The target is heat shock protein beta-11 from Schistosoma, possibly a single domain of it: MDCVSGSDGCFVSFATSWGKSHPPENVLDKRKGSFWITTGLFPQMLVISLDQPRKVSQIKIVTSRVKALCVETSSHTEPDNFTLKFEKTLPHSDGQLQITELPINDTHLHHVRLKILSGYNHFVAVYKVLFDGK

The starting design is a 69-residue minibinder: QNPPSEYDPEDLKEVLKENVRQLGAADKADIYGAKFDILLAEIEKKKGEVSADVVLNLMDKLIDLLLAQ

Folding the sequences together gives this model.
């Protein structure tokens, strides 16, 4: 079974900042043009929790102007005890969205933490975080 | 083709002003909000509809301006 974005078993459990009309929940909805915008200094963080642990083979992350991205996961019931899965400087794609497809191959994924350590702009956007269970 | 971005310019202006405050320039937050309004209106006049990417870049340039002072 694929894990799908939106209200179907996924929710935002923490985020460090946001604009009123650009909250972190926008990364999970079906509107392709919505986004979470950061409103403070780096680092910025977003935690997405699943209603129950699931098998997830890949996470797809769609962003704008993000530079250093760190992705961590946890199998704990609480969003703690995170393990590093990905850390990379994303390429600058002026005027285009950045797509990161991360194979994680986790059979017991409960929480994902995105840490944005720096950006190409002072403000960055995360459009979508998508989970694939295949 | 990237999907169209959905944004609220008044909310993005408040994001800009908050960053101005966090950078230690709280007394300039309203001034930078006014710069945002003027510059965004000029861009809209010349180009018509404006993407969120253009607005985010405007915000970024305004922070660059603040830091250069």
């Amino acid at each position: 079974m694929d894990c799908v974005s939106g209200s179907d078993g996924c929710f935002v459990s923490f985020a460090t900042s946001w604009g009123k009309s650009h909250p972190p929940e926008n990364v999970l909805d079906k509107r392709k043009g919505s986004f979470w915008i950061t409103t403070g200094l780096f680092p910025q963080m977003l935690v997405i929790s699943l209603d129950q642990p699931r098998k997830v083979s890949q996470i797809k992350i769609v962003t704008s102007r993000v530079k250093a991205l760190c992705v961590e996961t946890s199998s704990h019931t609480e969003p703690d005890n995170f393990t590093l899965k990905f850390e990379k400087t994303l390429p600058h794609s002026d005027g285009q969205l950045q797509i990161t497809e991360l194979p994680i191959n986790d059979t017991h994924l409960h929480h994902v933490r995105l840490k944005i350590l720096s950006g190409y702009n002072h403000f960055v956007a995360v459009y979508k975080v998508l989970f694939d269970g295949k | 083709q990237n999907p169209p971005s959905e944004y609220d310019p008044e909310d993005l202006k408040e994001v800009l002003k908050e960053n101005v405050r966090q950078l230690g320039a709280a007394d300039k937050a309203d001034i930078y909000g006014a710069k945002f309004d003027i510059l965004l209106a000029e861009i809209e006049k010349k180009k018509g509809e404006v993407s969120a990417d253009v607005v985010l870049n405007l915000m970024d340039k305004l922070i660059d301006l603040l830091l250069a002072q």

The site centres on the target's hydrophobic F35, I37 and F123, bordered by the polar S21, H22, R31, R65, N121 and H122. The binder covers it with its N-terminal loop, helix 1 and helix 3. All structures and binding effects here are predicted by computation, and none is measured. Each round alters the incumbent, the best design so far, which at first is the starting design.

Q: Binder L12, in helix 1, rests on target H22 and I37, while binder D53, in helix 3, forms a salt bridge with target R65 and touches G95. Judge the L12K, D53P variant: does predicted binding drop?

A: No, it holds steady, and the incumbent stays. The binder sits differently, with K12 making no lasting contact and P53 keeping only target G95. The new placement may make up for the lost contacts.

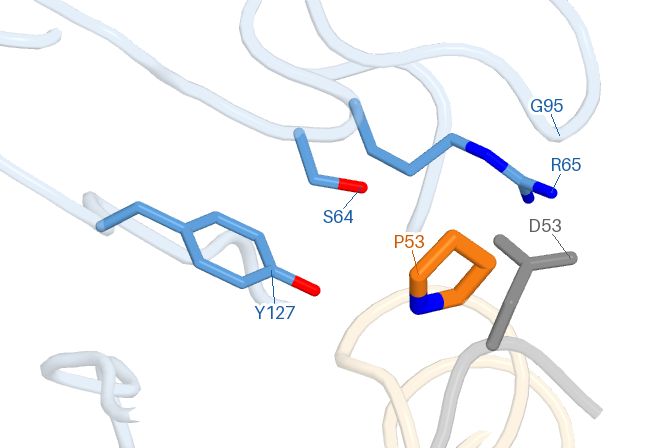
D53P is shown near target S64, R65, G95 and Y127, with the old side chain gray, the new one orange and target residues blue. In every panel, a dashed line is a polar contact in that particular model; the text goes by what most predictions agree on, which may be fewer bonds.

Q: Binder L16, in helix 1, grazes target F123, and binder N57, in helix 3, grazes target R65 and N121. Suppose someone swaps in L16S and N57T. Is that a predicted upgrade for binding?

A: No, more of a wash, so neither change is kept. The binder lies in a different position, where S16 has no stable partner and T57 brushes target N121. Such light contacts probably leave little to lose.

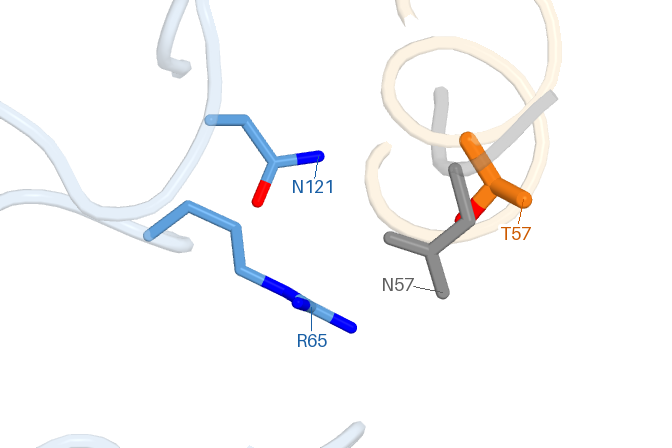
N57T is shown with target R65 and N121.

Q: L16Y puts an aromatic ring where the binder's leucine skims target F123. Is it predicted to improve on the incumbent?

A: No, it is a step backward. No reliable bound arrangement emerges, so new contacts cannot be read. Tyrosine may be too bulky for this spot in helix 1.

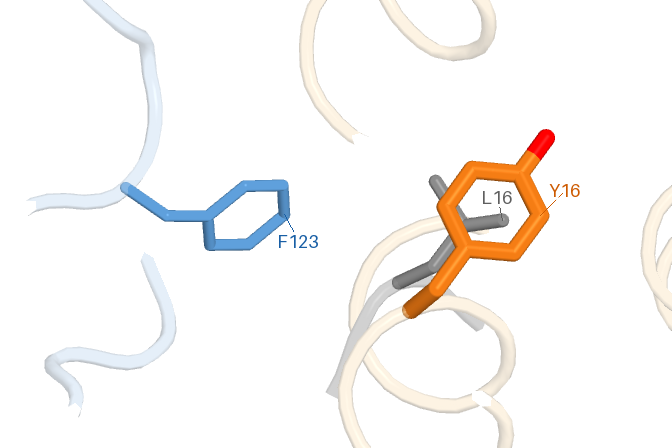
L16Y is shown with target F123.

Q: Binder S5, in the loop, hydrogen-bonds to target Y127. Binder D11, in helix 1, lies against target S21 and bonds to its backbone. Judge the S5Q, D11A variant: does modelled binding drop?

A: No, it stays about level, and the incumbent remains. Q5 lets go of the target, A11 touches target K20, and the binder's loop loses a contact with target K32 and a backbone bond to G33. New packing of binder D8 against target S21 may offset some of this.

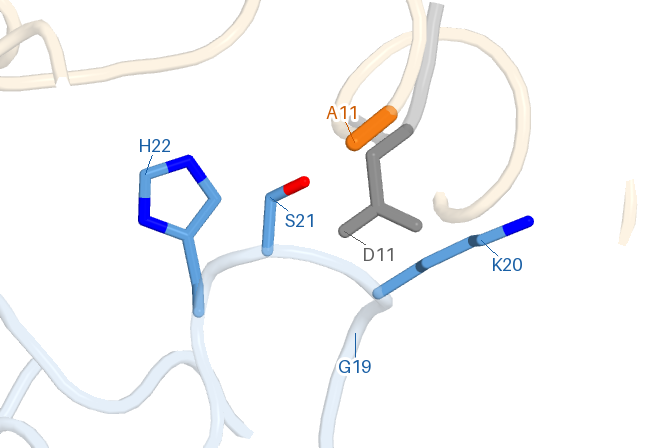
D11A is shown with target G19, K20, S21 and H22.

Q: Binder D60, in helix 3, nestles against target N121 and H122 and hydrogen-bonds to the H122 backbone. Would swapping in D60E be an upgrade for predicted binding?

A: No, a downgrade, and the binder's placement becomes uncertain. Glutamate keeps the charge but adds a carbon, which suggests that the backbone bond depends on aspartate's shorter reach.

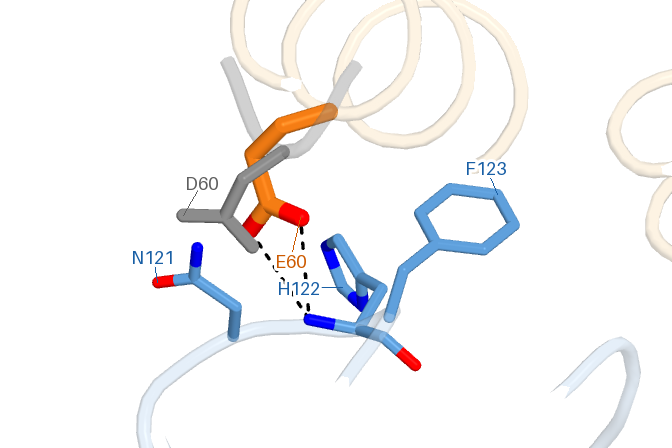
D60E is shown with target N121, H122 and F123.

Q: Binder N19, in helix 1, hydrogen-bonds to the backbone of target G40 and leans on F123. Is N19D expected to be an improvement?

A: No, it is roughly equal and is not kept. D19, lacking the amide that can donate a hydrogen bond, holds no steady contact. The binder shifts, losing links to target R31 and K32, while its D37 reaches target K20 and its A52 replaces S5 in bonding to target Y127. These trades may cancel out.

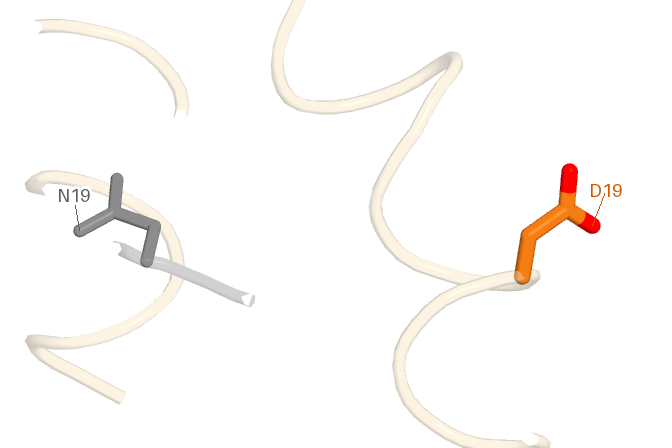
N19D is shown with the old binder laid onto the variant's pose and no target residue near enough to draw.

Q: L16A trims the binder leucine that grazes target F123 down to a methyl group. Judge this variant: does computed binding drop?

A: No, it climbs, and L16A joins the incumbent. A16 still only brushes F123, but binder D8 now presses on target S21 and binder D11 bonds to target H22, although the loop gives up some contacts. Given the serine and tyrosine results, a small, nonpolar, helix-favoring residue may let helix 1 settle best.

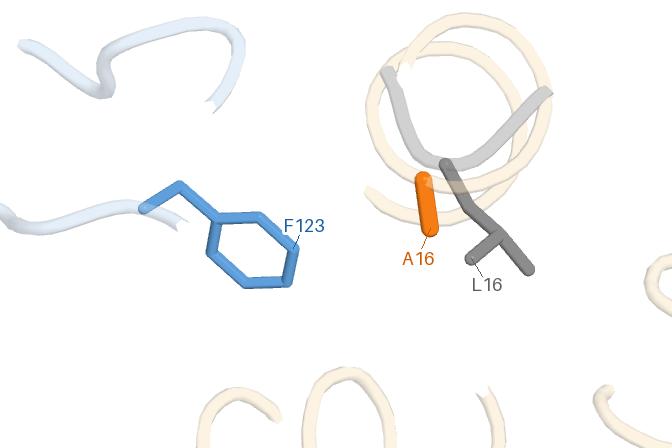
L16A is shown with target F123.

Q: In this incumbent, binder D60 still touches target N121 and bonds to the H122 backbone. Suppose it becomes D60M. Is that a predicted upgrade?

A: No, a large downgrade, with no dependable placement on the target. Methionine is longer and cannot reproduce the carboxylate's hydrogen bond. Together with D60E, this suggests that both length and polarity matter.

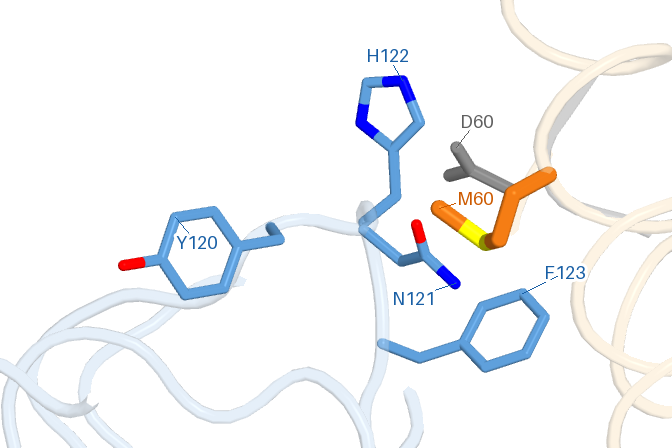
D60M is shown with target Y120, N121, H122 and F123.

Q: Binder D53 pairs with target R65 and touches G95, but also sits near the like-charged target D94. Is D53L predicted to improve on the incumbent?

A: No, the two are roughly equal, so D53 stays. L53 lies against target Q96 and L97, and binder L12 gains target F35. New packing and relief from repulsion plausibly balance the lost salt bridge.

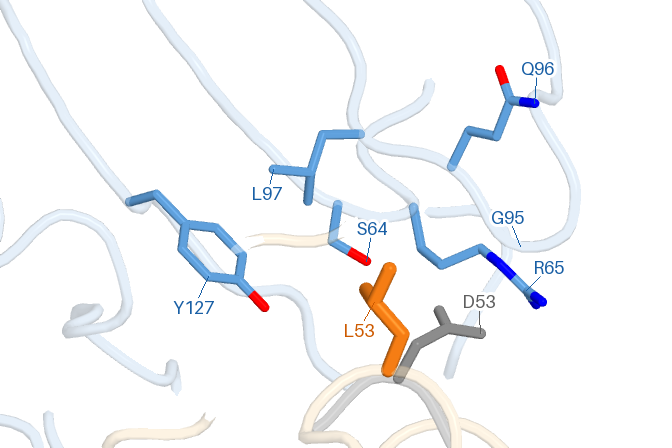
D53L is shown with target R65, G95, Q96 and L97.

Q: Binder E18, in helix 1, has no lasting contact with the target. Judge the charge reversal E18K: does predicted binding drop?

A: Yes, it drops. K18 finds no partner either, yet the binder docks differently. The direct contacts do not explain this result.

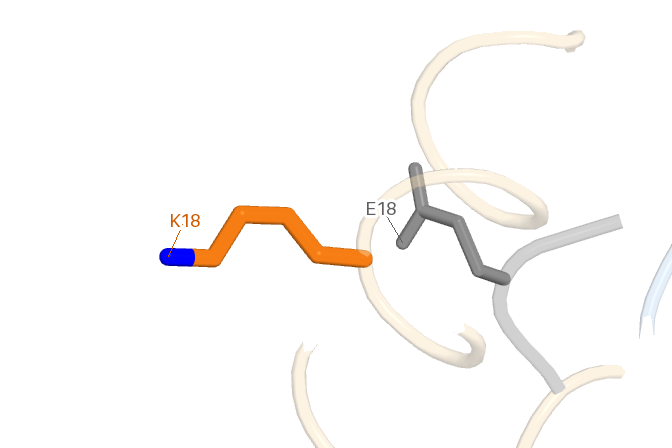
E18K is shown with the old binder laid onto the variant's pose and no target residue within drawing range.

Q: Binder D8, in the loop, touches and hydrogen-bonds to target S21, while its backbone bonds to target H22. Would D8Q be an upgrade for modelled binding?

A: No, a downgrade, and the bound arrangement is unclear. The longer, neutral glutamine probably cannot meet the serine as a compact carboxylate does.

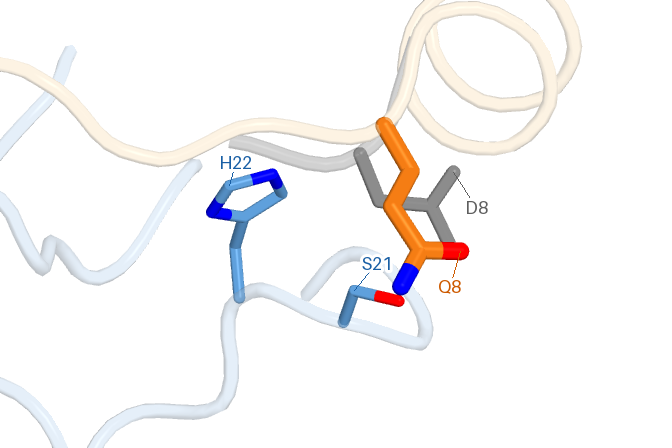
D8Q is shown with target S21 and H22.

Q: Binder D11 now tucks against the target loop from G19 to H22, hydrogen-bonding to H22 and to the backbone of K20 and S21. Is D11Q predicted to be an improvement?

A: No, it is a long step backward, with no trustworthy complex. Backbone NH groups in a loop can cradle a short carboxylate, and glutamine likely has neither the charge nor the length to fit.

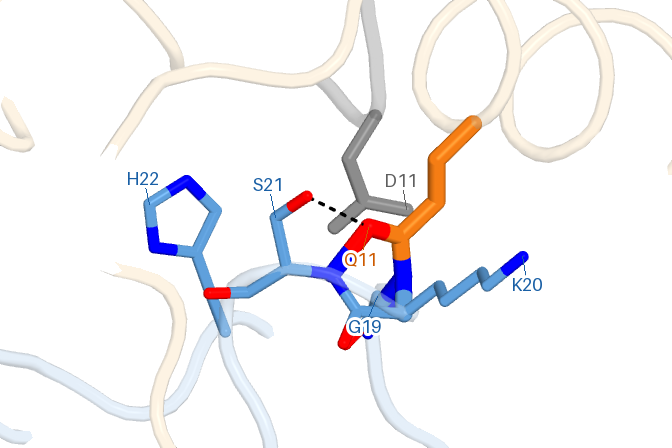
D11Q is shown with target G19, K20, S21 and H22.

Q: D11L replaces that same loop-binding aspartate, and M59V shortens a helix 3 residue resting on target F123. Judge the pair: does computed binding drop?

A: Yes, it drops steeply, and the binder has no clear position. Leucine cannot make the aspartate's hydrogen bonds, and valine may fall short of F123, but the two effects cannot be separated.

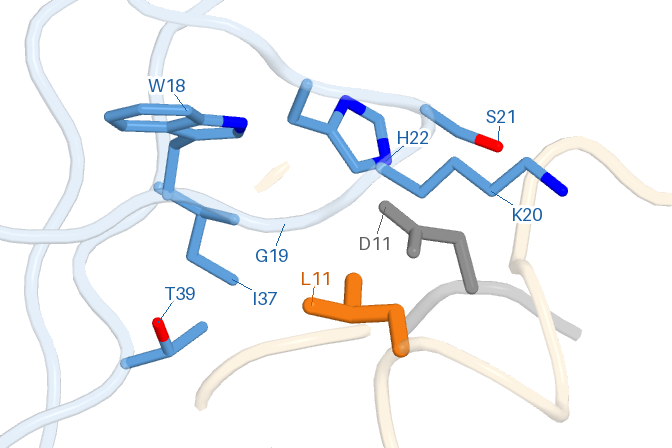
D11L is shown with target W18 through H22, I37 and T39.

Q: In helix 3, binder L56 only skims target I37, N121, F123 and A125, and binder N57 just reaches target R65. Suppose someone swaps in L56F and N57D. Is that a predicted upgrade?

A: Yes, a large upgrade, and both changes join L16A in the incumbent. F56 packs against target F35, F123 and A125 and makes a backbone hydrogen bond to N121, while D57 forms a salt bridge with target R65. Binder S5 regains target Y127, though some other packing on I37 and F123 is lost. The ring probably fills a hydrophobic patch as the acid meets a positive neighbor, but this round cannot divide the credit.

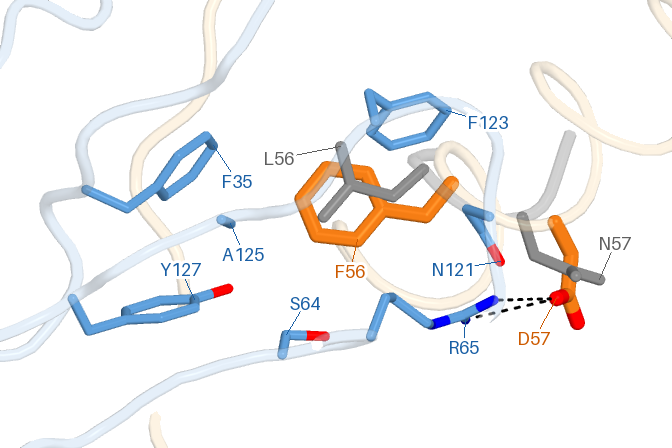
L56F and N57D are shown with target F35, R65, N121, F123 and A125.

Q: Binder D11 retains its hydrogen bonds to target K20, S21 and H22. Is D11Y expected to improve on the incumbent?

A: No, it is a major step backward, and no convincing placement appears. The target loop probably has no room for a ring. Every larger residue tried here fares badly, whereas alanine, tested alongside S5Q in the starting design, may be tolerated because it crowds nothing.

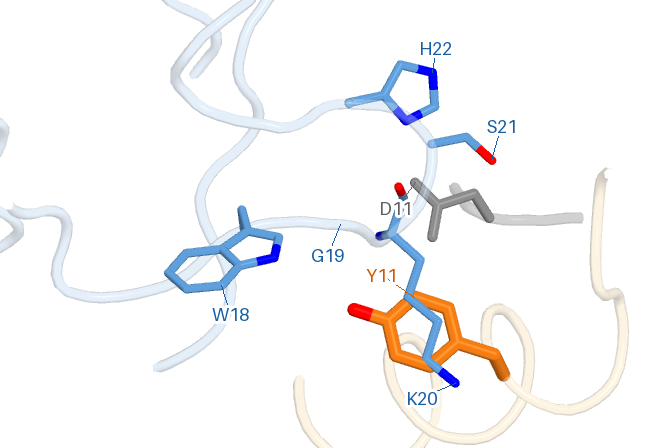
D11Y is shown laid onto the earlier design's pose, with target W18 through H22.

Q: Binder D57 makes a salt bridge with target R65. Judge the D57W variant: does predicted binding drop?

A: Yes, it drops. W57 merely brushes R65, and binder D11 loses part of its hold on the target loop while gaining a bond to S21. Bulk seems a poor substitute for the charge pair.

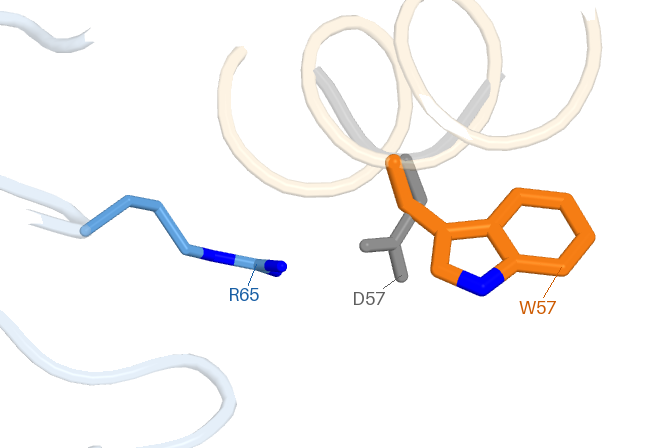
D57W is shown with target R65.

Q: Binder F56 sits among target F35, F123 and A125, with its backbone bonded to N121. Would swapping in F56I be an upgrade for modelled binding?

A: No, a severe downgrade. I56 touches target F35 and I37 but loses the other partners. Helix 1 gains packing on target I37 and F123 while losing hydrogen bonds to T39 and G40. Since D57 is still present, the result suggests that the broad aromatic ring matters in its own right.

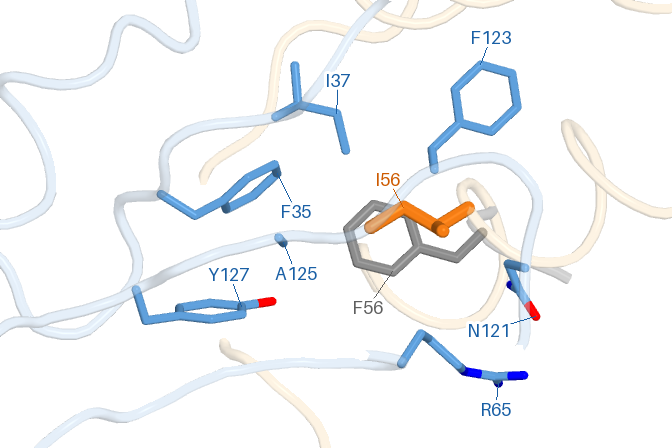
F56I is shown with target F35, I37, N121, F123 and A125.

The best design overall carries L16A, L56F and N57D, and is predicted to bind far better than the start, with a confidently modelled interface: QNPPSEYDPEDLKEVAKENVRQLGAADKADIYGAKFDILLAEIEKKKGEVSADVVFDLMDKLIDLLLAQ

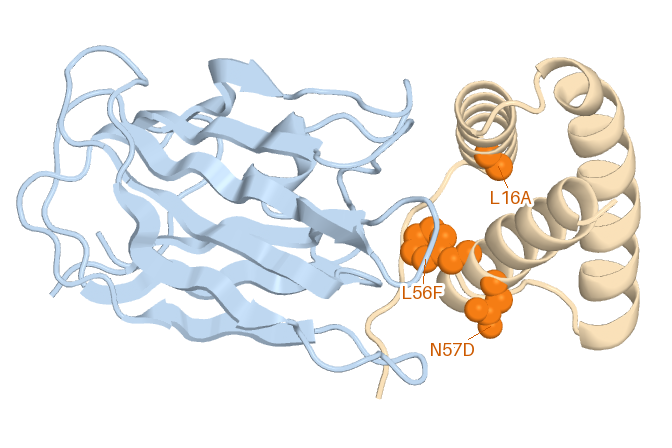
The whole final complex is shown with the target pale blue, the binder pale orange and the side chains that differ from the start as orange spheres.

Against this target, the predictions favor a hydrophobic centre flanked by short acidic side chains. In the binder's helix 3, that means phenylalanine at 56 against target F35, F123 and A125, aspartate at 57 facing target R65, and aspartate at 60 meeting the backbone of target H122. Aspartates at binder 8 and 11 hold the target loop around S21 and H22, and alanine does best among the residues tried at binder 16. Binder positions 53 and 19 are more forgiving of the changes tested.

The predictions disfavor longer or bulkier residues at binder 8, 11 and 60, even glutamate at 60, where the charge is preserved. They also argue against tyrosine at 16, lysine at 18, isoleucine at 56 and tryptophan at 57.